Target, a NUDIX hydrolase from Alicyclobacillus: MLFTNGVGALQVIVNCYAPFDGGFVMLRKPRRGWWYLPGGKVEPGESWRLAAMREFTEETGLHLEDAHLRGVYEIHIAAGPEEGEKRRIIAQFVGRGASGKLRTVHREGTLAIVTKLELPRLPMDEGDRLMLLHAIAAEERGDDRVFFGSFSYDAEHRLLRHEMDPEGYPLEPLFARSQEGDVL

Starting design, a 92-residue minibinder: GELDPEEKRQLNFLALYLAGLAAAFADSVEERLERAPGAPASVRADIKDNAARLLRRLRRLFQSIVGDFESPGSRRFRRLAQRIADLIARKD

This is the structural model for those sequences.
């Protein structure tokens, strides 16, 4: 039943970009050394917003006052020799009012505060990097539109192409180093 | 091909997940409109325009994953998608 394999391969994930203590919170998983936003699976019928906040608090130990939907991203992973096509939906949220003491270790990995200047070279999935760069840029501009995107990977999980809505969103401020010392 | 009972159950679960996403969209749109009760018409129009684009994409996503399969999840998704459409159409 090749056509039904796609139904069983869909993964639904939420994650949360949350400014905190001069940066934002990320989790480094030890297997590949890659960095991820805190997040996890959504339960059937669960509010995706509440799932994002719950997963964030469970992993980081921090309390969020609120979260709002930032973007929704479709992920397509090509079929390989041993696996059929896979599809993923990522709903990214922005966390507001993060407070408390950041946990340093969780069973899934190590938590840290990352700065946007570190992001371009941080070991992470390229699609995840693009989504996060858009979230940061939108938050810095006060743009509260919900973004949408589509990311296509080959069977080896290399990013082949992507599309964003809005298209061509300006990201240049994230790579500028002027006034780095003036932010404090 | 025809779907066996497990495949039907999986499609209903997928429809319920997408209904949950539609709920998050609806909550976001409603909250943004409520935060700007005295905002200029252009600001409210921008919120509704963004919502309309997202609703179109959400419906497209639902069609590509669930298709025309009818289930409790499909009915819930349609109700929540209609809630978003109603928020867009609501007069100030």
């Amino acid at each position: 039943m090749l056509f039904t394999n796609g139904v069983g391969a869909l993964q639904v994930i939420v994650n949360c970009y949350a400014p905190f203590d001069g940066g934002f919170v990320m989790l480094r998983k030890p297997r590949r050394g890659w960095w991820y936003l805190p997040g996890g699976k959504v339960e059937p019928g669960e509010s995706w917003r509440l799932a994002a906040m719950r997963e964030f608090t469970e992993e980081t130990g921090l309390h969020l006052e609120d979260a709002h939907l930032r973007g929704v991203y479709e992920i397509h992973i090509a079929a390989g020799p041993e696996e059929g096509e896979k599809r993923r939906i990522i709903a990214q949220f922005v966390g507001r009012g993060a407070s408390g003491k950041l946990r340093t270790v969780h069973r899934e990995g190590t938590l840290a505060i990352v700065t946007k200047l570190e992001l371009p070279r941080l070991p992470m999935d390229e699609g995840d990097r693009l989504m996060l760069l858009h979230a940061i840029a939108a938050e810095e501009r006060g743009d509260d539109r919900v973004f949408f995107g589509s990311f296509s990977y080959d069977a080896e999980h290399r990013l082949l192409r992507h599309e964003m809505d809005p298209e061509g969103y300006p990201l240049e401020p994230l790579f500028a180093r002027s006034q780095e010392g003036d932010v404090l | 091909g025809e779907l066996d009972p497990e495949e039907k159950r999986q499609l209903n679960f997928l429809a319920l997940y997408l209904a949950g996403l539609a709920a998050a969209f609806a909550d976001s749109v409603e909250e943004r409109l409520e935060r700007a009760p005295g905002a200029p018409a252009s600001v409210r129009a921008d919120i509704k325009d963004n919502a309309a684009r997202l609703l179109r994409r959400l419906r497209r996503l639902f069609q590509s994953i669930v298709g025309d399969f009818e289930s409790p999840g499909s009915r819930r998704f349609r109700r929540l998608a209609q809630r978003i459409a109603d928020l867009i159409a609501r007069k100030d």

Two binder helices cover a largely hydrophobic site with charged edges. Helix 1 runs from target Val7 and Leu10 past Trp48, Val72 and Leu69 to Asp144. Helix 2 meets target Val146, Phe148 and Asp165, then Glu74, Ile89 and Arg87.

All structures and outcomes here are computed predictions, plausible but untested by experiment. Each variant carries one binder mutation and is compared with the reference, the best design up to that point.

## Variant 1: Asn50 to Pro

Mutating Asn50 to Pro in helix 2 greatly reduces predicted binding. Asn50 lies against target Arg145 and hydrogen-bonds to the Val146 backbone; with proline, the binder cannot be placed reliably. Proline probably both removes that bond and distorts the helix.

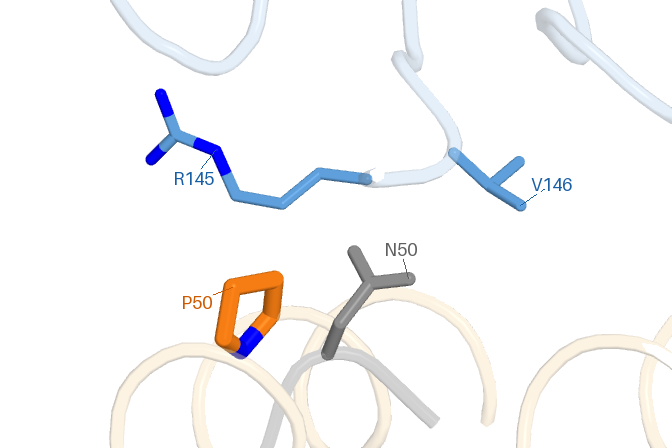
Asn50 to Pro beside target Arg145 and Val146, with the old side chain gray, the new one orange and target residues blue. These views use one predicted model apiece and draw its polar contacts as dashes; the text goes by what most predictions agree on, which may be fewer bonds.

## Variant 2: Leu14 to Tyr

Leu14 to Tyr in helix 1 is predicted to strengthen binding greatly, and becomes the reference. Leucine touches target Val7 and Leu10. Tyrosine keeps the Leu10 contact and adds hydrogen bonds to the Gly8 and Leu10 backbone, which may anchor this stretch of the target.

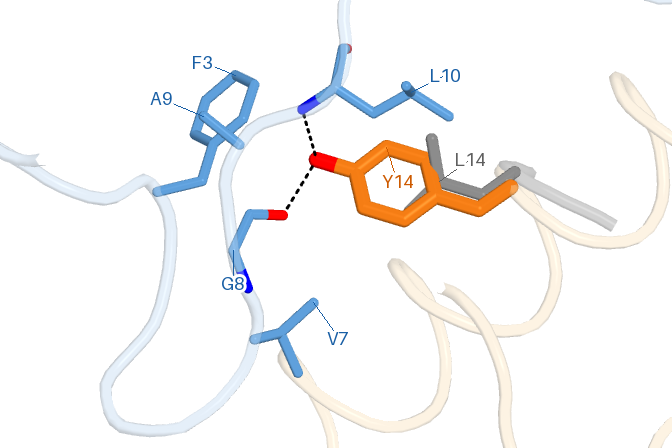
Leu14 to Tyr near target Val7, Gly8 and Leu10.

## Variant 3: Tyr17 to Phe

Tyr17 to Phe in helix 1 ranks far worse. The ring trades target Val12 for Trp48 and the binder shifts, separating its Arg32 from target Asp144 and breaking its Asn50 hydrogen bond. The missing hydroxyl may help set the binder's position.

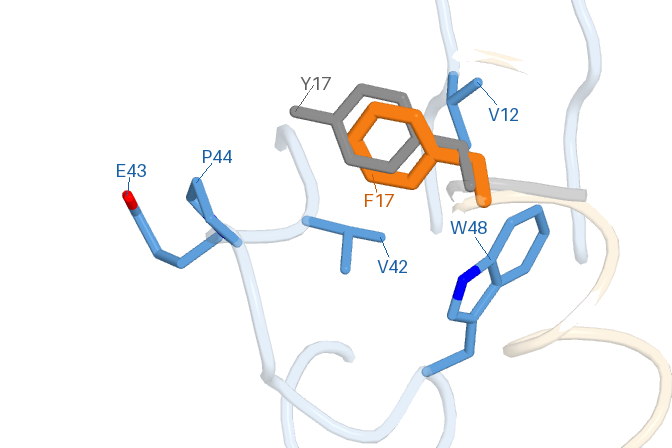
Tyr17 to Phe among target Val12, Val42 and Trp48.

## Variant 4: Arg32 to Glu

With Arg32 to Glu in helix 1, the design is less likely to bind, by the model. Arginine rests on target Asp144 and bonds to its backbone, whereas glutamate, plausibly repelled, finds no stable partner. The binder shifts: its Arg53 replaces Asn50 in bonding to target Val146, and its Leu61 leaves target Ile89.

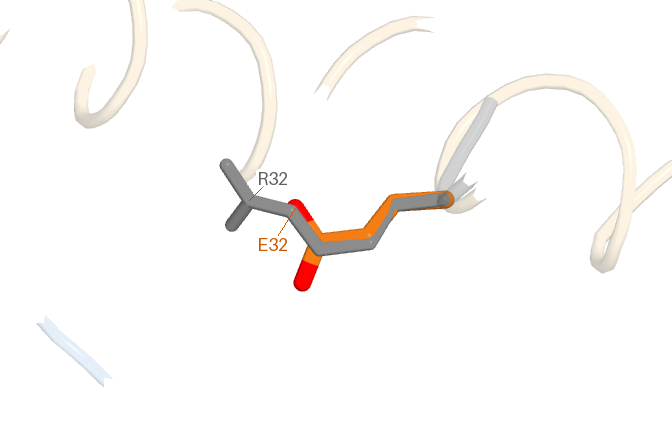
Arg32 to Glu, with the old binder superimposed on the new pose.

## Variant 5: Leu61 to Val

Predicted binding is essentially unchanged by Leu61 to Val in helix 2, so leucine stays. The shorter side chain still reaches target Glu74 but not Ile89, while binder Tyr17 gains contact with target Val42. The Ile89 contact appears dispensable.

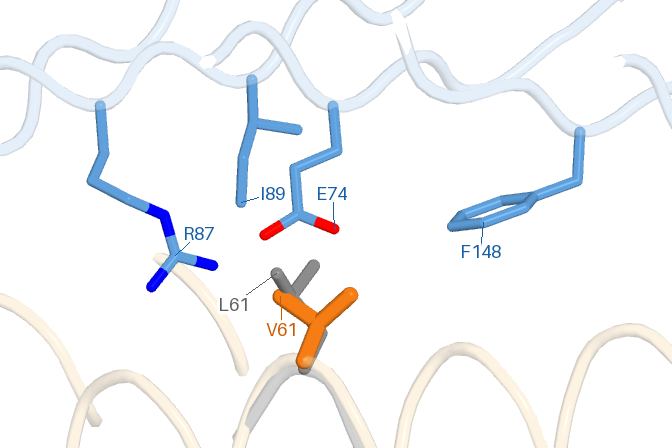
Leu61 to Val near target Glu74 and Ile89.

## Variant 6: Phe25 to Tyr

Phe25 to Tyr in helix 1 ranks about the same and is not kept. The ring remains on target Leu69 and exchanges Val146 for Val72, suggesting that either aromatic residue suits this hydrophobic patch.

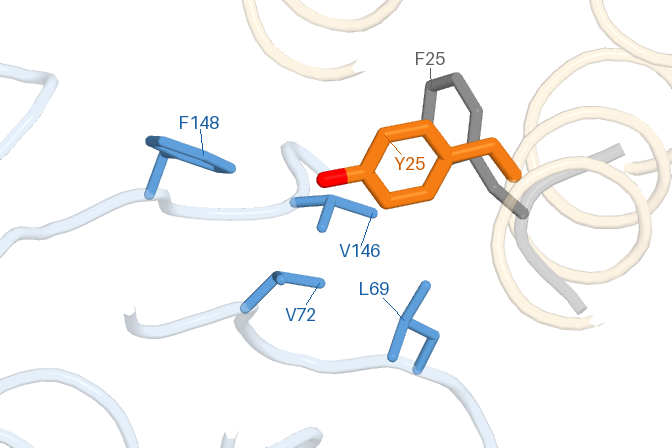
Phe25 to Tyr among target Leu69, Val72 and Val146.

## Variant 7: Tyr14 to Arg

Tyr14 to Arg is predicted to weaken binding. Arginine still touches target Leu10 and bonds to the Gly8 backbone, but loses the Leu10 backbone bond. New contacts from binder Gln10 and Tyr17 apparently do not compensate.

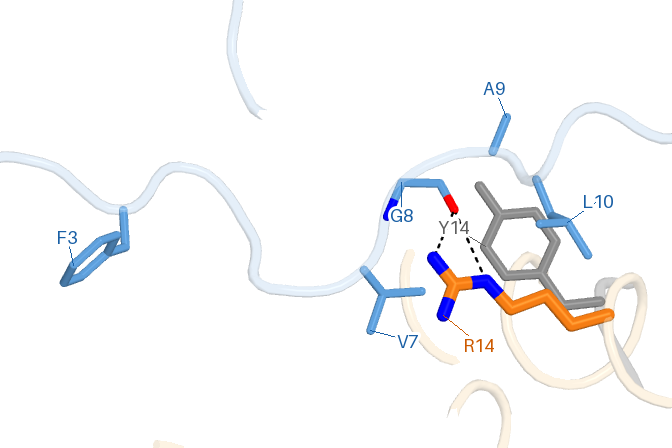
Tyr14 to Arg beside target Gly8, Ala9 and Leu10.

## Variant 8: Leu61 to Ile

Leu61 to Ile improves predicted binding and is carried forward. The side chain keeps target Glu74 and meets Phe148 in place of Ile89. Isoleucine branches like valine, but its extra carbon may provide the reach to that ring.

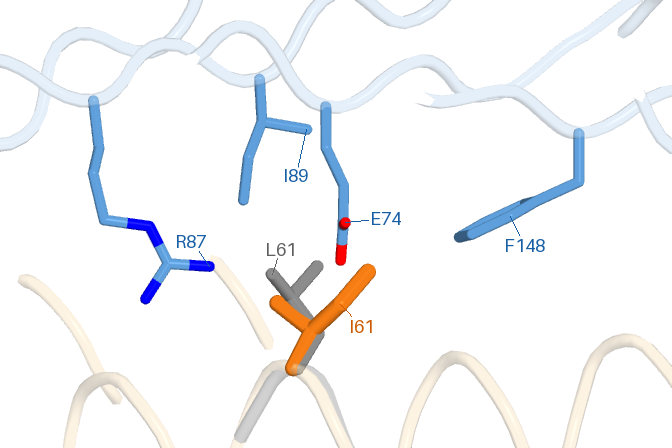
Leu61 to Ile among target Glu74, Ile89 and Phe148.

## Variant 9: Gly20 to Tyr

By the model, Gly20 to Tyr in helix 1 makes the design far less likely to bind. Glycine only grazes target Trp48, and the variant has no reliable bound arrangement. There is probably no room for a ring where the helix passes so close.

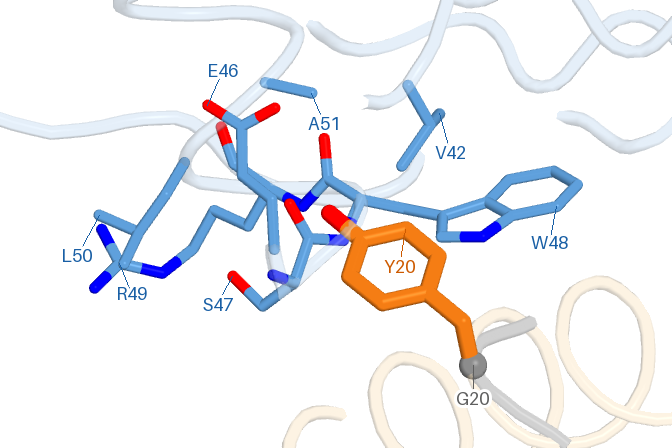
Gly20 to Tyr, overlaid on the earlier pose, near target Val42, Ser47 and Trp48.

## Variant 10: Glu7 to Arg

Glu7 to Arg, early in helix 1, ranks worse. Glutamate contacts target Asn5 and Val7 and bonds to the Gly6 backbone; arginine lies against Phe3 instead. Binder Leu11 also loses target Val7, and binder Tyr14 its bond to target Gly8, suggesting a looser hold on this loop.

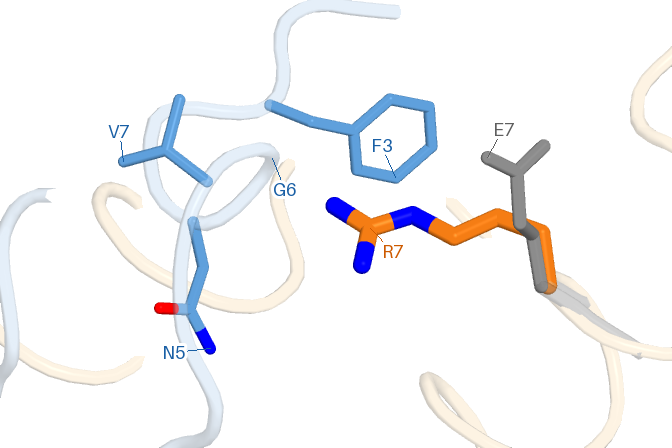
Glu7 to Arg beside target Phe3, Asn5, Gly6 and Val7.

## Variant 11: Arg57 to His

Predicted binding improves with Arg57 to His in helix 2, giving a new reference. Histidine preserves the contact with target Phe148 and adds a hydrogen bond to Asp165. Its compact polar ring seems to suit both neighbours, although the backbone of binder Tyr17 loses a bond to target Trp48.

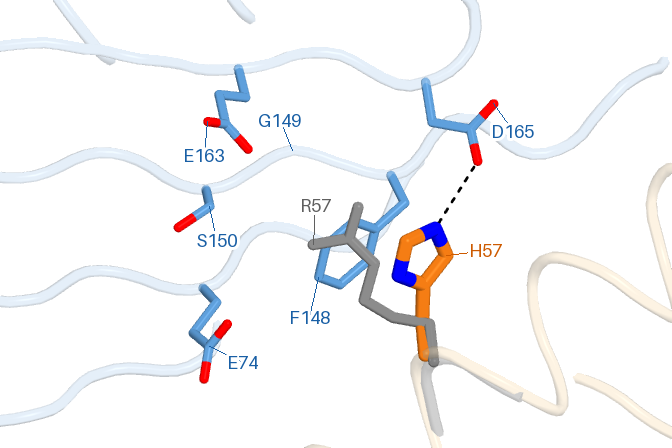
Arg57 to His near target Phe148 and Asp165.

## Variant 12: Gln10 to Glu

Gln10 to Glu in helix 1 leaves predicted binding about level, and the reference stands. Glutamine touches target Phe3 and Val7 and bonds to the Phe3 backbone; glutamate instead touches and bonds to Asn5. Binder Glu7 loses target Val7, but the overall exchange appears even.

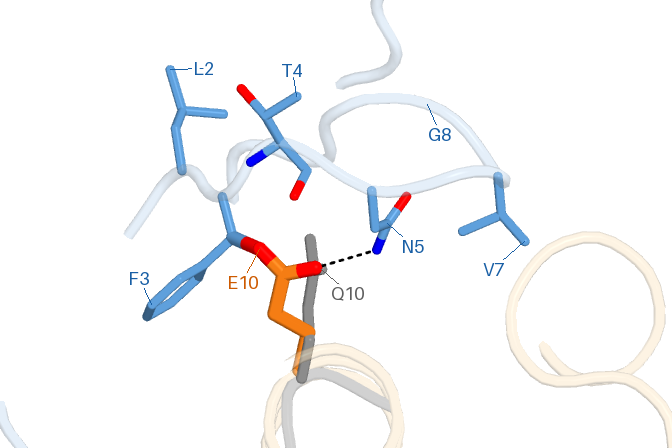
Gln10 to Glu beside target Phe3, Asn5 and Val7.

## Variant 13: Tyr14 to Leu

Reverting Tyr14 to Leu reduces predicted binding. Leucine still meets target Leu10 but gives up Val7 and the bonds to the Gly8 and Leu10 backbone. This supports a role for the tyrosine hydroxyl beyond hydrophobic contact.

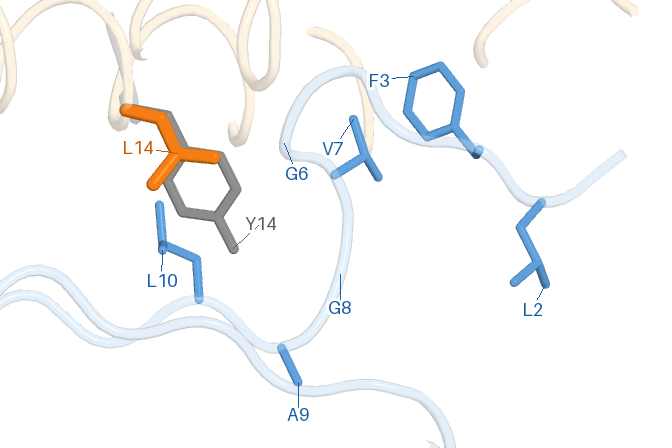
Tyr14 to Leu near target Val7, Gly8 and Leu10.

## Variant 14: Glu6 to Val

Glu6 to Val in helix 1 ranks alongside the reference and is not adopted. Glutamate only brushes target Phe3 and valine makes no lasting contact, so this position probably contributes little.

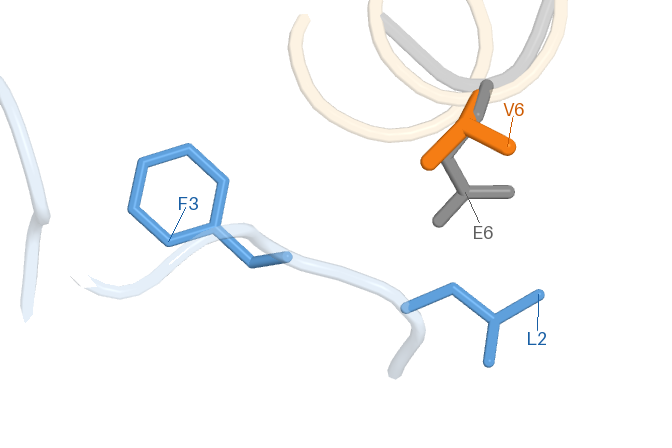
Glu6 to Val near target Leu2 and Phe3.

## Variant 15: Arg32 to Trp

Arg32 to Trp is predicted to weaken binding sharply. Tryptophan lies on target Val146, abandoning arginine's contact and bond with Asp144. Binder Phe25 gains target Phe148, but binder Gln10 loses target Phe3 and the Asn50 bond breaks. As with glutamate, losing the positive charge and disturbing binder Asn50 may both matter.

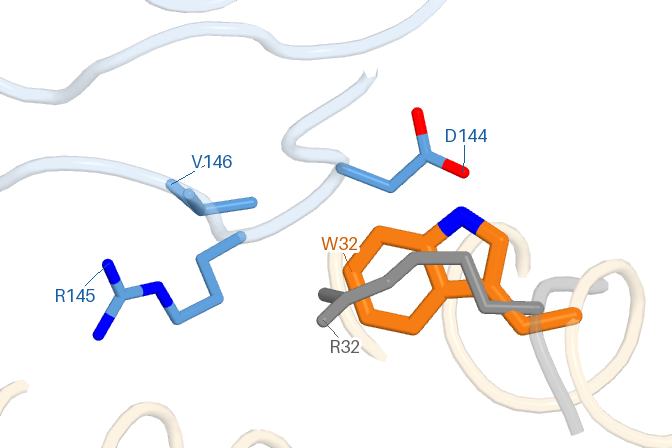
Arg32 to Trp beside target Asp144, Arg145 and Val146.

## Variant 16: Leu54 to Gly

Leu54 to Gly in helix 2 ranks better and is kept. Leucine contacts target Val146 and Phe148, while glycine scarcely reaches Phe148. Binder Phe25 and Leu58 now meet that ring, and binder His57 settles against target Asp165. Removing bulk may let these neighbours fit more closely, outweighing the loss of the binder's Arg32 hydrogen bond and its Ile61 contact with target Phe148.

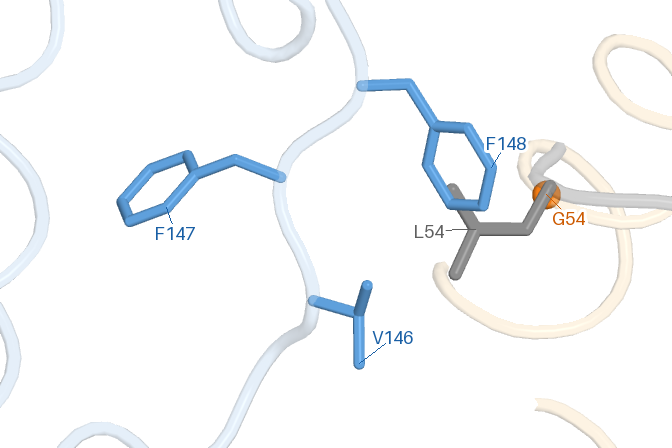
Leu54 to Gly beside target Val146, Phe147 and Phe148.

## Variant 17: Leu21 to Lys

Predicted binding is greatly reduced by Leu21 to Lys in helix 1. Lysine retains target Trp48 and Val72, adds Ile89 and bonds to the Ile90 backbone. Binder Arg32 regains its bond, while binder Tyr17 loses target Trp48. Burying a charge among hydrophobic residues probably costs more than the added contacts return.

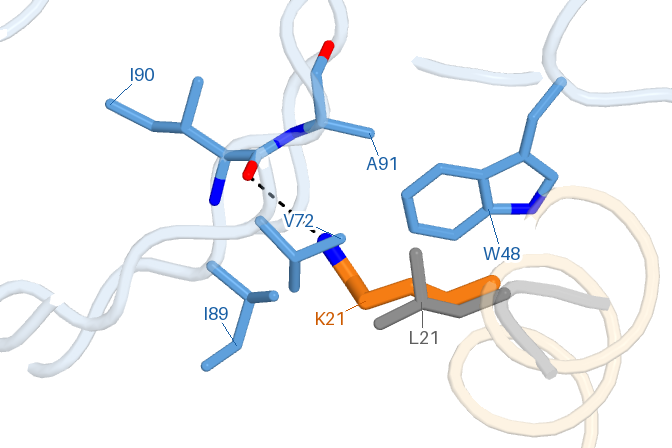
Leu21 to Lys among target Trp48, Val72, Ile89 and Ile90.

## Final design and target preferences

The best design overall: GELDPEEKRQLNFYALYLAGLAAAFADSVEERLERAPGAPASVRADIKDNAARGLRHLRRIFQSIVGDFESPGSRRFRRLAQRIADLIARKD

It combines Leu14 to Tyr, Leu54 to Gly, Arg57 to His and Leu61 to Ile. It ranks far better than the start, and its interface is predicted with confidence.

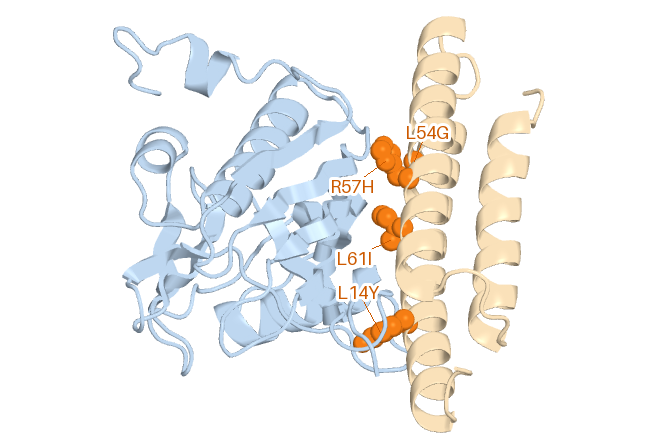
The final complex, with the target pale blue, the binder pale orange and side chains that differ from the start as orange spheres.

On binder helix 1, the predictions favor tyrosines at 14 and 17, which in the final design hydrogen-bond to the backbone of target Leu10 and Val42, respectively. They also favor hydrophobic leucine at 21 against target Trp48 and Val72, and arginine at 32 beside target Asp144. Either phenylalanine or tyrosine serves at 25.

On helix 2, they favor asparagine at 50 for the target Val146 backbone, glycine at 54 to leave room around target Phe148, histidine at 57 for target Asp165, and isoleucine at 61 beside target Glu74.

The predictions disfavor proline at binder position 50, bulk at 20, a buried charge at 21, arginine at 7, and an acidic or large aromatic residue at 32.